# Designing a minibinder for an AsnC family regulator

The target is an AsnC family transcriptional regulator from Bacillota, possibly just one domain of it.

Target sequence: MSCYFEIETKPDNLSQVTDILYKNDTVTQIYRVTGRDKLHVHAVASSSDEMELFLHNVIDTLPGIVSCSCNTILSRIKDIKGLRL

Starting binder sequence: SESKEEIIELAKEKARELAKEMREEYGEDVEVEIDIFVFEIDDPIEDLHVDTWEDDDGNLFAIVKYGKFAAFVVVSLKKLQ

Every structure and every change in binding described here is a computed prediction, not a measurement.

## The binder's sheet and its first strand

In round 1, the binder bearing I63R is predicted to stick to the target less well than the starting design, which remains our reference. Ile63, on the binder's third strand, only grazes the target's Tyr4 and Glu6. Arginine might seem a good partner for that glutamate, but the variant cannot be placed on the target with confidence. A long, charged side chain may be hard to accommodate here.

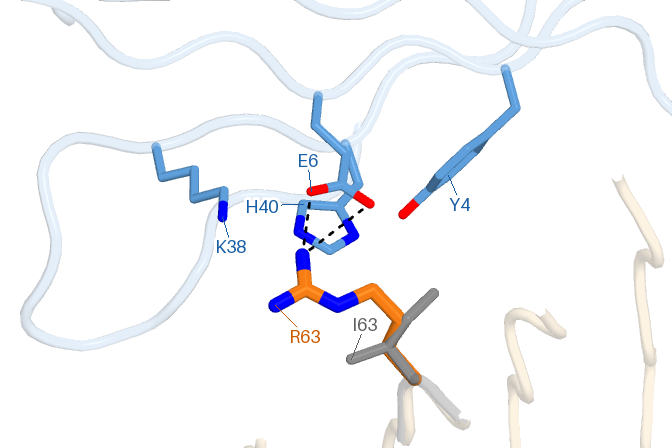
I63R beside the target's Tyr4, Glu6, Lys38 and His40, with the old side chain gray, the new one orange and target residues blue. Throughout, dashed lines are the polar contacts of just the one model drawn; some don't hold up in repeat predictions, and the text doesn't count them.

Round 2 alters the binder by R16K+K65E+F72Y, and its predicted grip loosens sharply, leaving no reliable pose. The binder's Arg16 has no lasting contact to lose, but its Lys65 forms a salt bridge with the target's Glu6, which a glutamate would probably repel. Its Phe72, on the fourth strand, nestles among the target's Tyr4, Tyr31, His40 and His42, where an added hydroxyl may not fit.

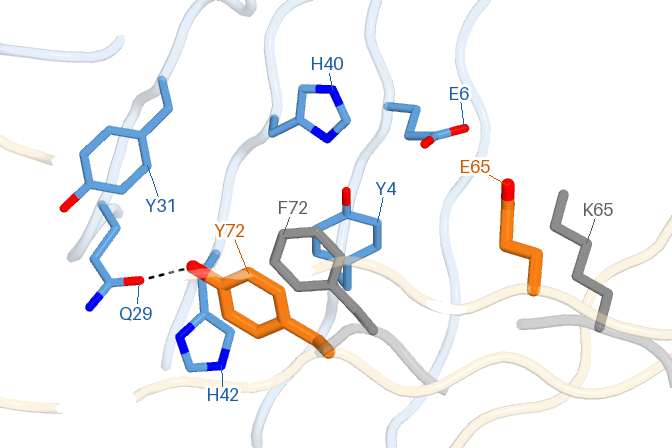
F72Y and K65E with the target's Tyr4, Glu6, Tyr31, His40 and His42.

Once I34R+I36E+I63N is introduced in round 3, the modelled interaction weakens greatly and the binder's position becomes uncertain. Ile36, on the binder's first strand, hydrogen bonds backbone to backbone with the target's Ile77 and also rests against it. Glutamate would put a charge against that greasy partner. That is a plausible cause, though two lightly touching isoleucines change with it.

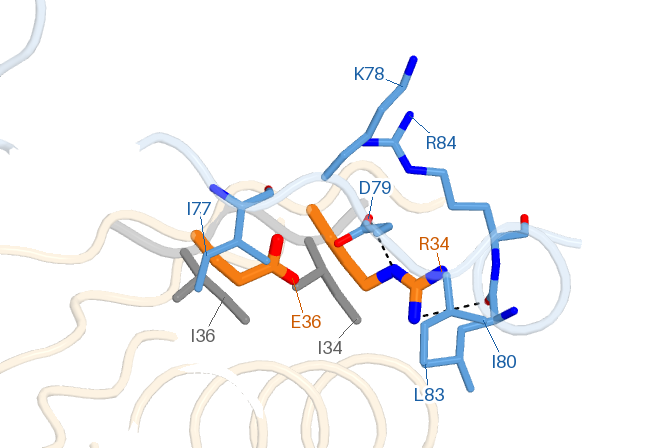
I36E and I34R near the target's Ile77, Lys78, Asp79 and Ile80.

Predicted affinity for round 4's V38L variant goes down. Like valine, the leucine keeps this first-strand position bonded to the backbone of the target's Leu74 and Ser75, and it adds side-chain contact with Leu74. Elsewhere, the binder's Lys12 reaches the target's Leu83, while its Glu33 stops leaning on the target's Lys78. The contacts do not clearly explain the decline, though valine's stronger preference for strands may matter.

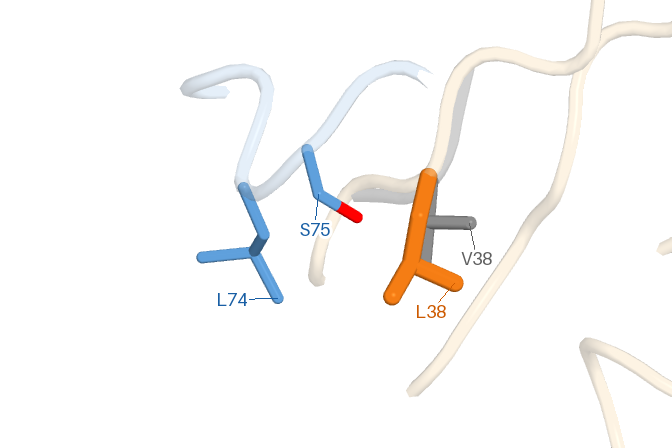
V38L next to the target's Leu74 and Ser75.

In round 5, the binder bearing D35S+I36V+I63L+K65R is expected to hold on far more weakly than the reference, and no dependable pose emerges. Three swaps are conservative, but serine cannot reproduce the salt bridge from the binder's Asp35 to the target's Arg76. Valine also offers the target's Ile77 less surface than Ile36 does. Either loss could contribute.

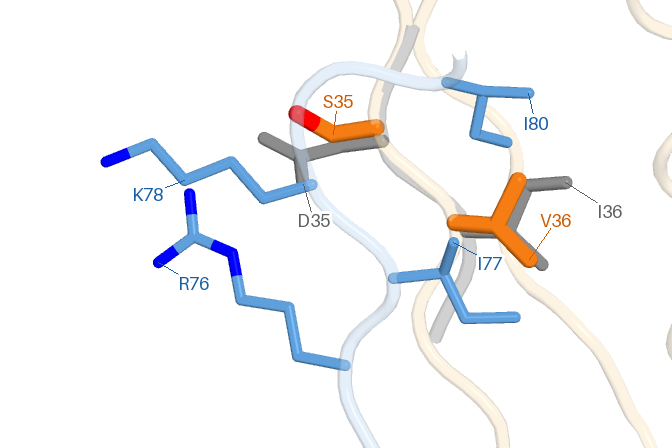
I36V and D35S with the target's Arg76, Ile77, Lys78 and Ile80.

## Around the target's Tyr4 and Tyr31

Round 6 brings K4I+D42N+F61M, and the computed grip loosens. Methionine still lies against the target's Tyr31, as the binder's third-strand Phe61 does. Faint contacts disappear between binder position 4 and the target's Leu74 and Ser75, and between position 42 and its Asn71. The binder's Asp35 also stops resting on the target's Lys78. These small losses may add up, but none stands out.

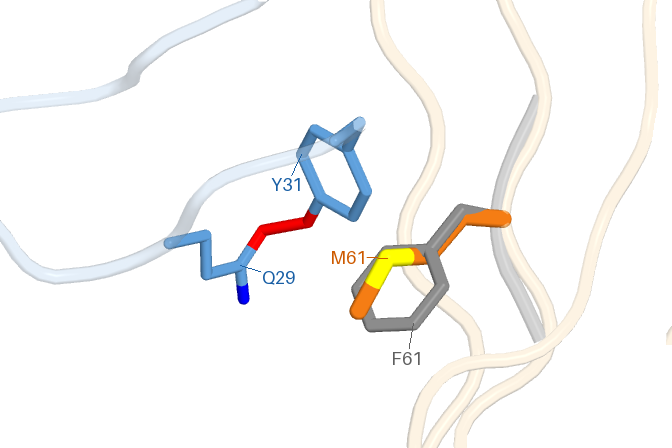
F61M near the target's Gln29 and Tyr31, with the old binder laid onto the new pose.

With V38K+F39W+I41L in round 7, the predicted interaction becomes much weaker, and the model cannot settle on a complex. Lysine replaces the strand-friendly valine that pairs with the target's backbone. Next door, the binder's Phe39 sits against the target's Tyr4 and Asn71, where tryptophan may be too bulky. The binder's loop residue Ile41 only brushes that asparagine, making it a less likely culprit.

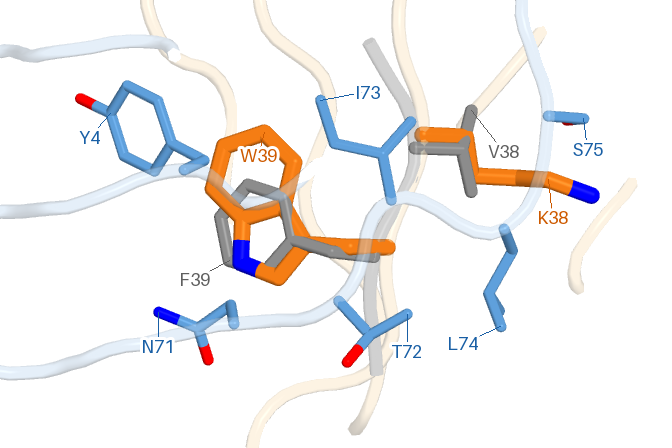
F39W and V38K with the target's Tyr4 and its stretch from Asn71 to Ser75.

Expected affinity for the F72L variant of round 8 falls, and its pose is unreliable. This swap comes alone, so it speaks directly about the binder's Phe72. Leucine is hydrophobic too, but probably cannot replace a broad, flat ring among the target's Tyr4, Tyr31, His40 and His42.

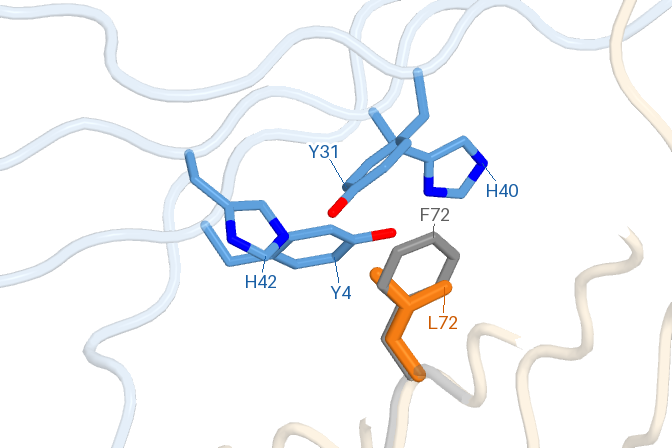
F72L amid the target's Tyr4, Tyr31, His40 and His42.

## Across the sheet, from the target's Lys78 to its His42

In round 9, the binder bearing E2M+E33D+V50I+S76N is modelled as binding less well than the reference. Only Glu33, on the first strand, has steady contacts to lose. The shorter aspartate still meets the target's Ile80 but gives up the salt bridge to its Lys78, presumably for lack of reach. A new contact from the binder's Lys4 to the target's Leu74 apparently does not compensate.

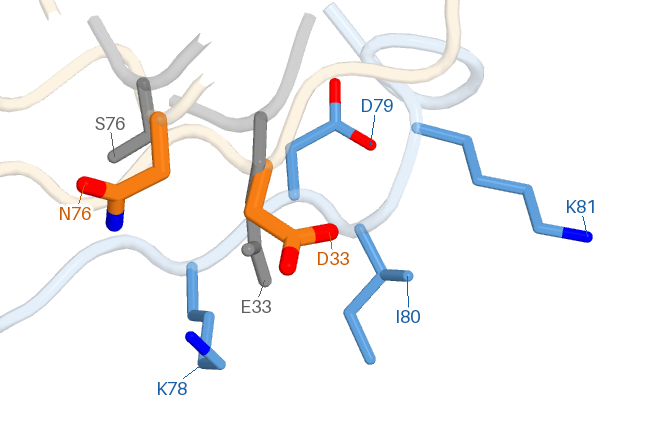
E33D and S76N, with the target's Lys78, Asp79, Ile80 and Lys81 drawn.

Round 10 changes the binder by F72Q, and its predicted hold slackens. Glutamine keeps contact with the target's Tyr4 and hydrogen bonds to His42, but no longer lies against Tyr31 or His40. A polar bond seems a poor trade for the surface phenylalanine covers.

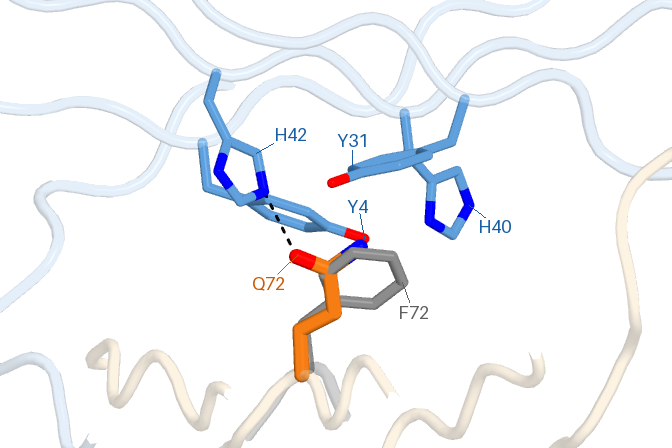
F72Q facing the target's Tyr4, Tyr31, His40 and His42.

Once K4I+A15P+D42N+E54M is introduced in round 11, the computed interaction weakens, with no trustworthy placement. None of these binder residues does more than skim the target, as Glu54 does at the target's Thr34. Ala15, however, sits in the binder's first helix, where proline would remove a backbone hydrogen bond and could disturb the fold. Round 6 also includes K4I and D42N, so they remain suspects.

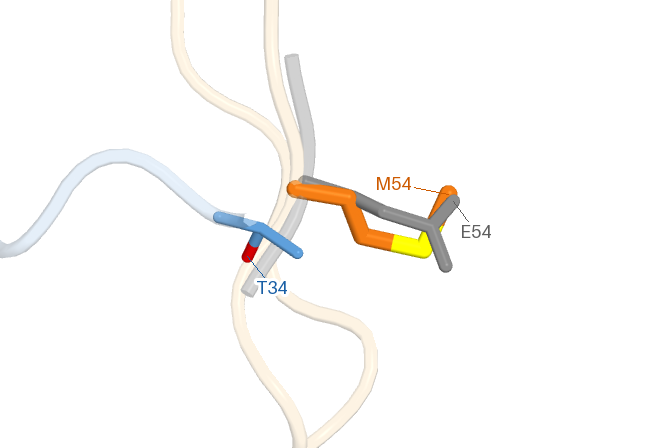
E54M beside the target's Thr34.

Predicted affinity for round 12's I36E+K65R+F72A variant drops steeply, and its pose is again unresolved. Arginine keeps the charge that pairs with the target's Glu6. The other swaps put an acid against the target's Ile77 and strip the binder's ring from among its tyrosines and histidines, probably undermining two hydrophobic anchors at once. The starting design is still the reference.

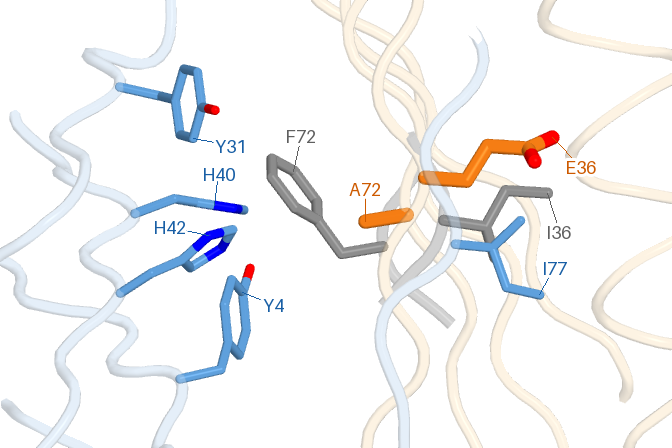
I36E and F72A with the target's Ile77, Tyr4, Tyr31, His40 and His42.

## The second strand and the target's Arg36 loop

In round 13, the binder bearing W53E is predicted to stick better than the reference and takes its place. Trp53, on the binder's second strand, lies against the target's Val33 and His40. Glutamate keeps the Val33 contact, hydrogen bonds to His40 and forms salt bridges with the target's Arg36 and Lys38. An acid seems to suit this basic patch, even with the target's Glu6 close by.

The neighbours adjust too. The binder's Glu54 and Asp55 gain backbone hydrogen bonds with the target's Thr34, and its Ile63 settles against the target's His40. Together these gains appear to outweigh the lost salt bridges from the binder's Asp51 and Lys65 to the target's Arg36 and Glu6, respectively.

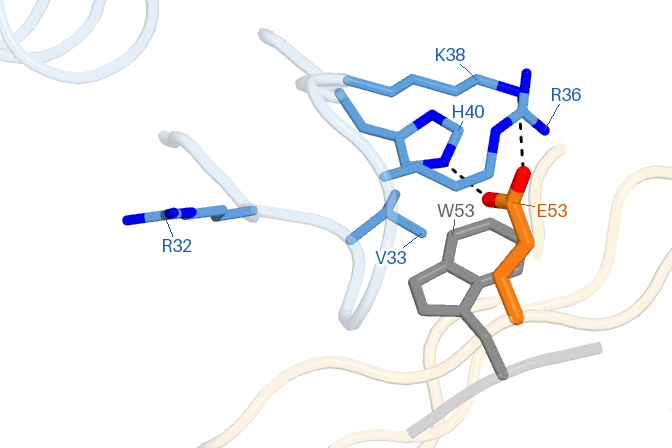
W53E with the target's Arg32, Val33, Arg36, Lys38 and His40.

## The first and third strands

Round 14 adds E33L+E40R+I41N+N59A to the new reference, and the modelled grip loosens. Leucine at binder position 33 forfeits the salt bridge to the target's Lys78 and merely skims Asp79, echoing round 9. Arg40 stays as peripheral as the glutamate it replaces, while positions 41 and 59 lose faint contacts. The binder's Phe61 also leaves the target's Tyr31. Its Asp56 gains a backbone bond and a salt bridge with the target's Arg32, seemingly not enough to offset these losses.

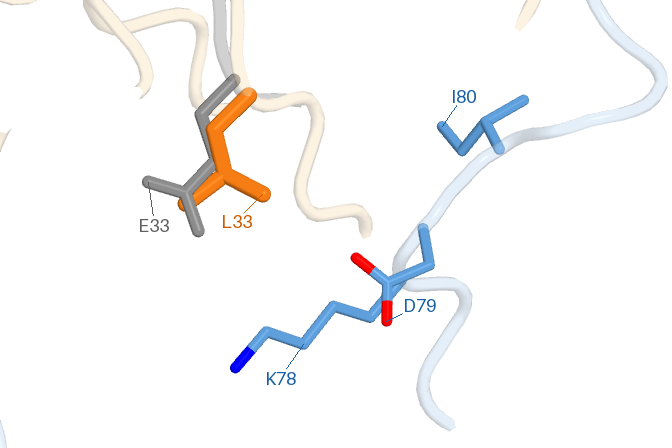
E33L near the target's Lys78, Asp79 and Ile80.

Once F37N+E40A+E54A is introduced in round 15, the predicted interaction strengthens, and this variant becomes the reference. The contacts do not readily say why. The binder's Phe37 rests on the target's His42, Ile73 and Arg76, whereas asparagine keeps only Ile73. Ala40 remains marginal, and Ala54 preserves the bonds to the target's Thr34, which need only its backbone. The binder's Val38 gains contact with the target's Ser75, while its Asp35 slips off Lys78. Shedding two acidic side chains might help, but no swap is isolated.

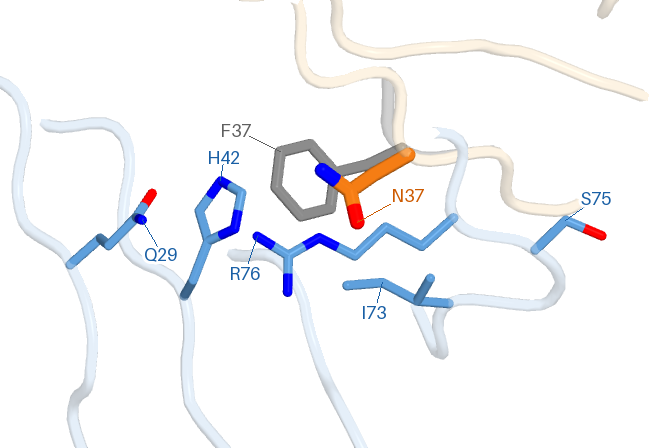
F37N with the target's His42, Ile73, Ser75 and Arg76.

Computed affinity for round 16's I34D+N37R+N59S+V74F variant plunges, leaving no credible pose. In the reference, the binder's Ile34 bonds to the backbone of the target's Asp79 and touches its Leu85, an unpromising setting for another acid. Arginine at binder position 37 could repel the target's Arg76, and phenylalanine may crowd the spot where the binder's Val74 meets the target's Tyr31. Asn59 has little contact to lose.

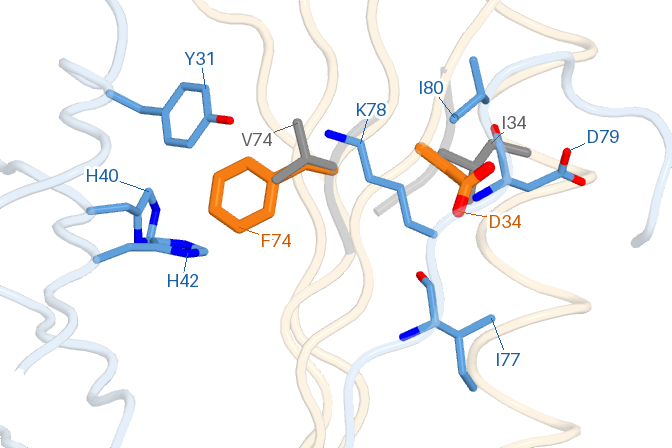
I34D and V74F with the target's Tyr31, His40, His42 and Ile77 to Ile80, the variant laid onto the earlier design's pose.

In round 17, the binder bearing V32L+N37L+F61L+I63V is expected to hold the target more tightly than the reference, and replaces it. Leu37 regains contact with the target's His42 and Arg76 while keeping Ile73, so a mid-sized hydrophobic group plausibly suits this spot. Leu61 stays on the target's Tyr31, though it and Val63 draw back from His40, and Leu32 only brushes the target's Leu85.

Elsewhere, the binder's Asp55 meets the target's Tyr31, and its Ala40 and Asp56 gain backbone hydrogen bonds with the target's Asn71 and Arg32, respectively. The credit belongs to the four swaps together.

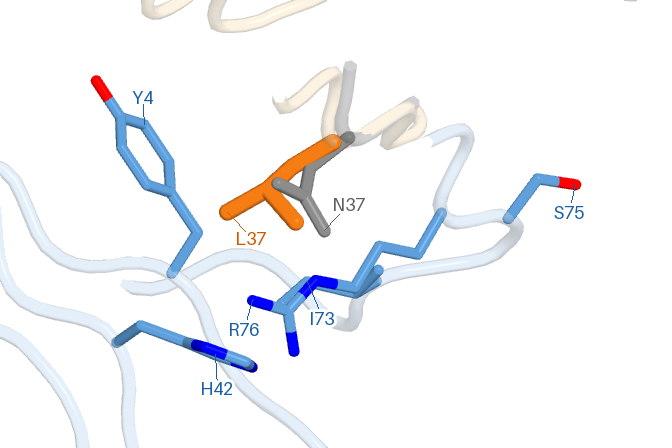
N37L among the target's Tyr4, His42, Ile73, Ser75 and Arg76.

## What this target wants

The round 17 design is the best overall, with a confidently modelled interface and far better predicted binding than the start. It carries V32L+F37L+E40A+W53E+E54A+F61L+I63V.

Final binder sequence: SESKEEIIELAKEKARELAKEMREEYGEDVELEIDILVFAIDDPIEDLHVDTEADDDGNLLAVVKYGKFAAFVVVSLKKLQ

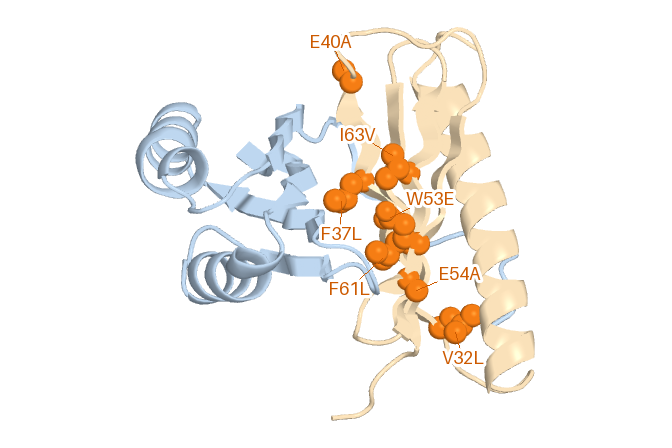
The whole final complex, with the target pale blue, the binder pale orange and side chains that differ from the start as orange spheres.

The predictions favor a binder that pairs backbones with the target in two places. Its Ile36 and Val38 run along the target's Leu74 to Ile77, where these branched hydrophobic residues fare better than any replacement tried. Its positions 54 to 56 meet the target's Arg32 and Thr34.

Between these, the models favor hydrophobic cover. The binder's Phe72 has the firmest support, against the target's Tyr4, Tyr31 and His40. Binder residues Leu61 and Val74 also cover Tyr31, Phe39 meets Tyr4, and Leu37 lies on Ile73, although a design with asparagine at 37 also improves.

Acids are favored opposite the target's basic residues: Glu53 facing Arg36 and Lys38, Asp35 facing Arg76, and Asp56 facing Arg32. Only Glu53 is supported by a swap made alone.

The predictions argue against replacing the binder's Phe72, putting leucine at 38 or placing arginine at 63. More tentatively, since these swaps come in groups, they discourage charges at binder positions 34 and 36 to 38, shortening or neutralizing Glu33, and proline in the first helix.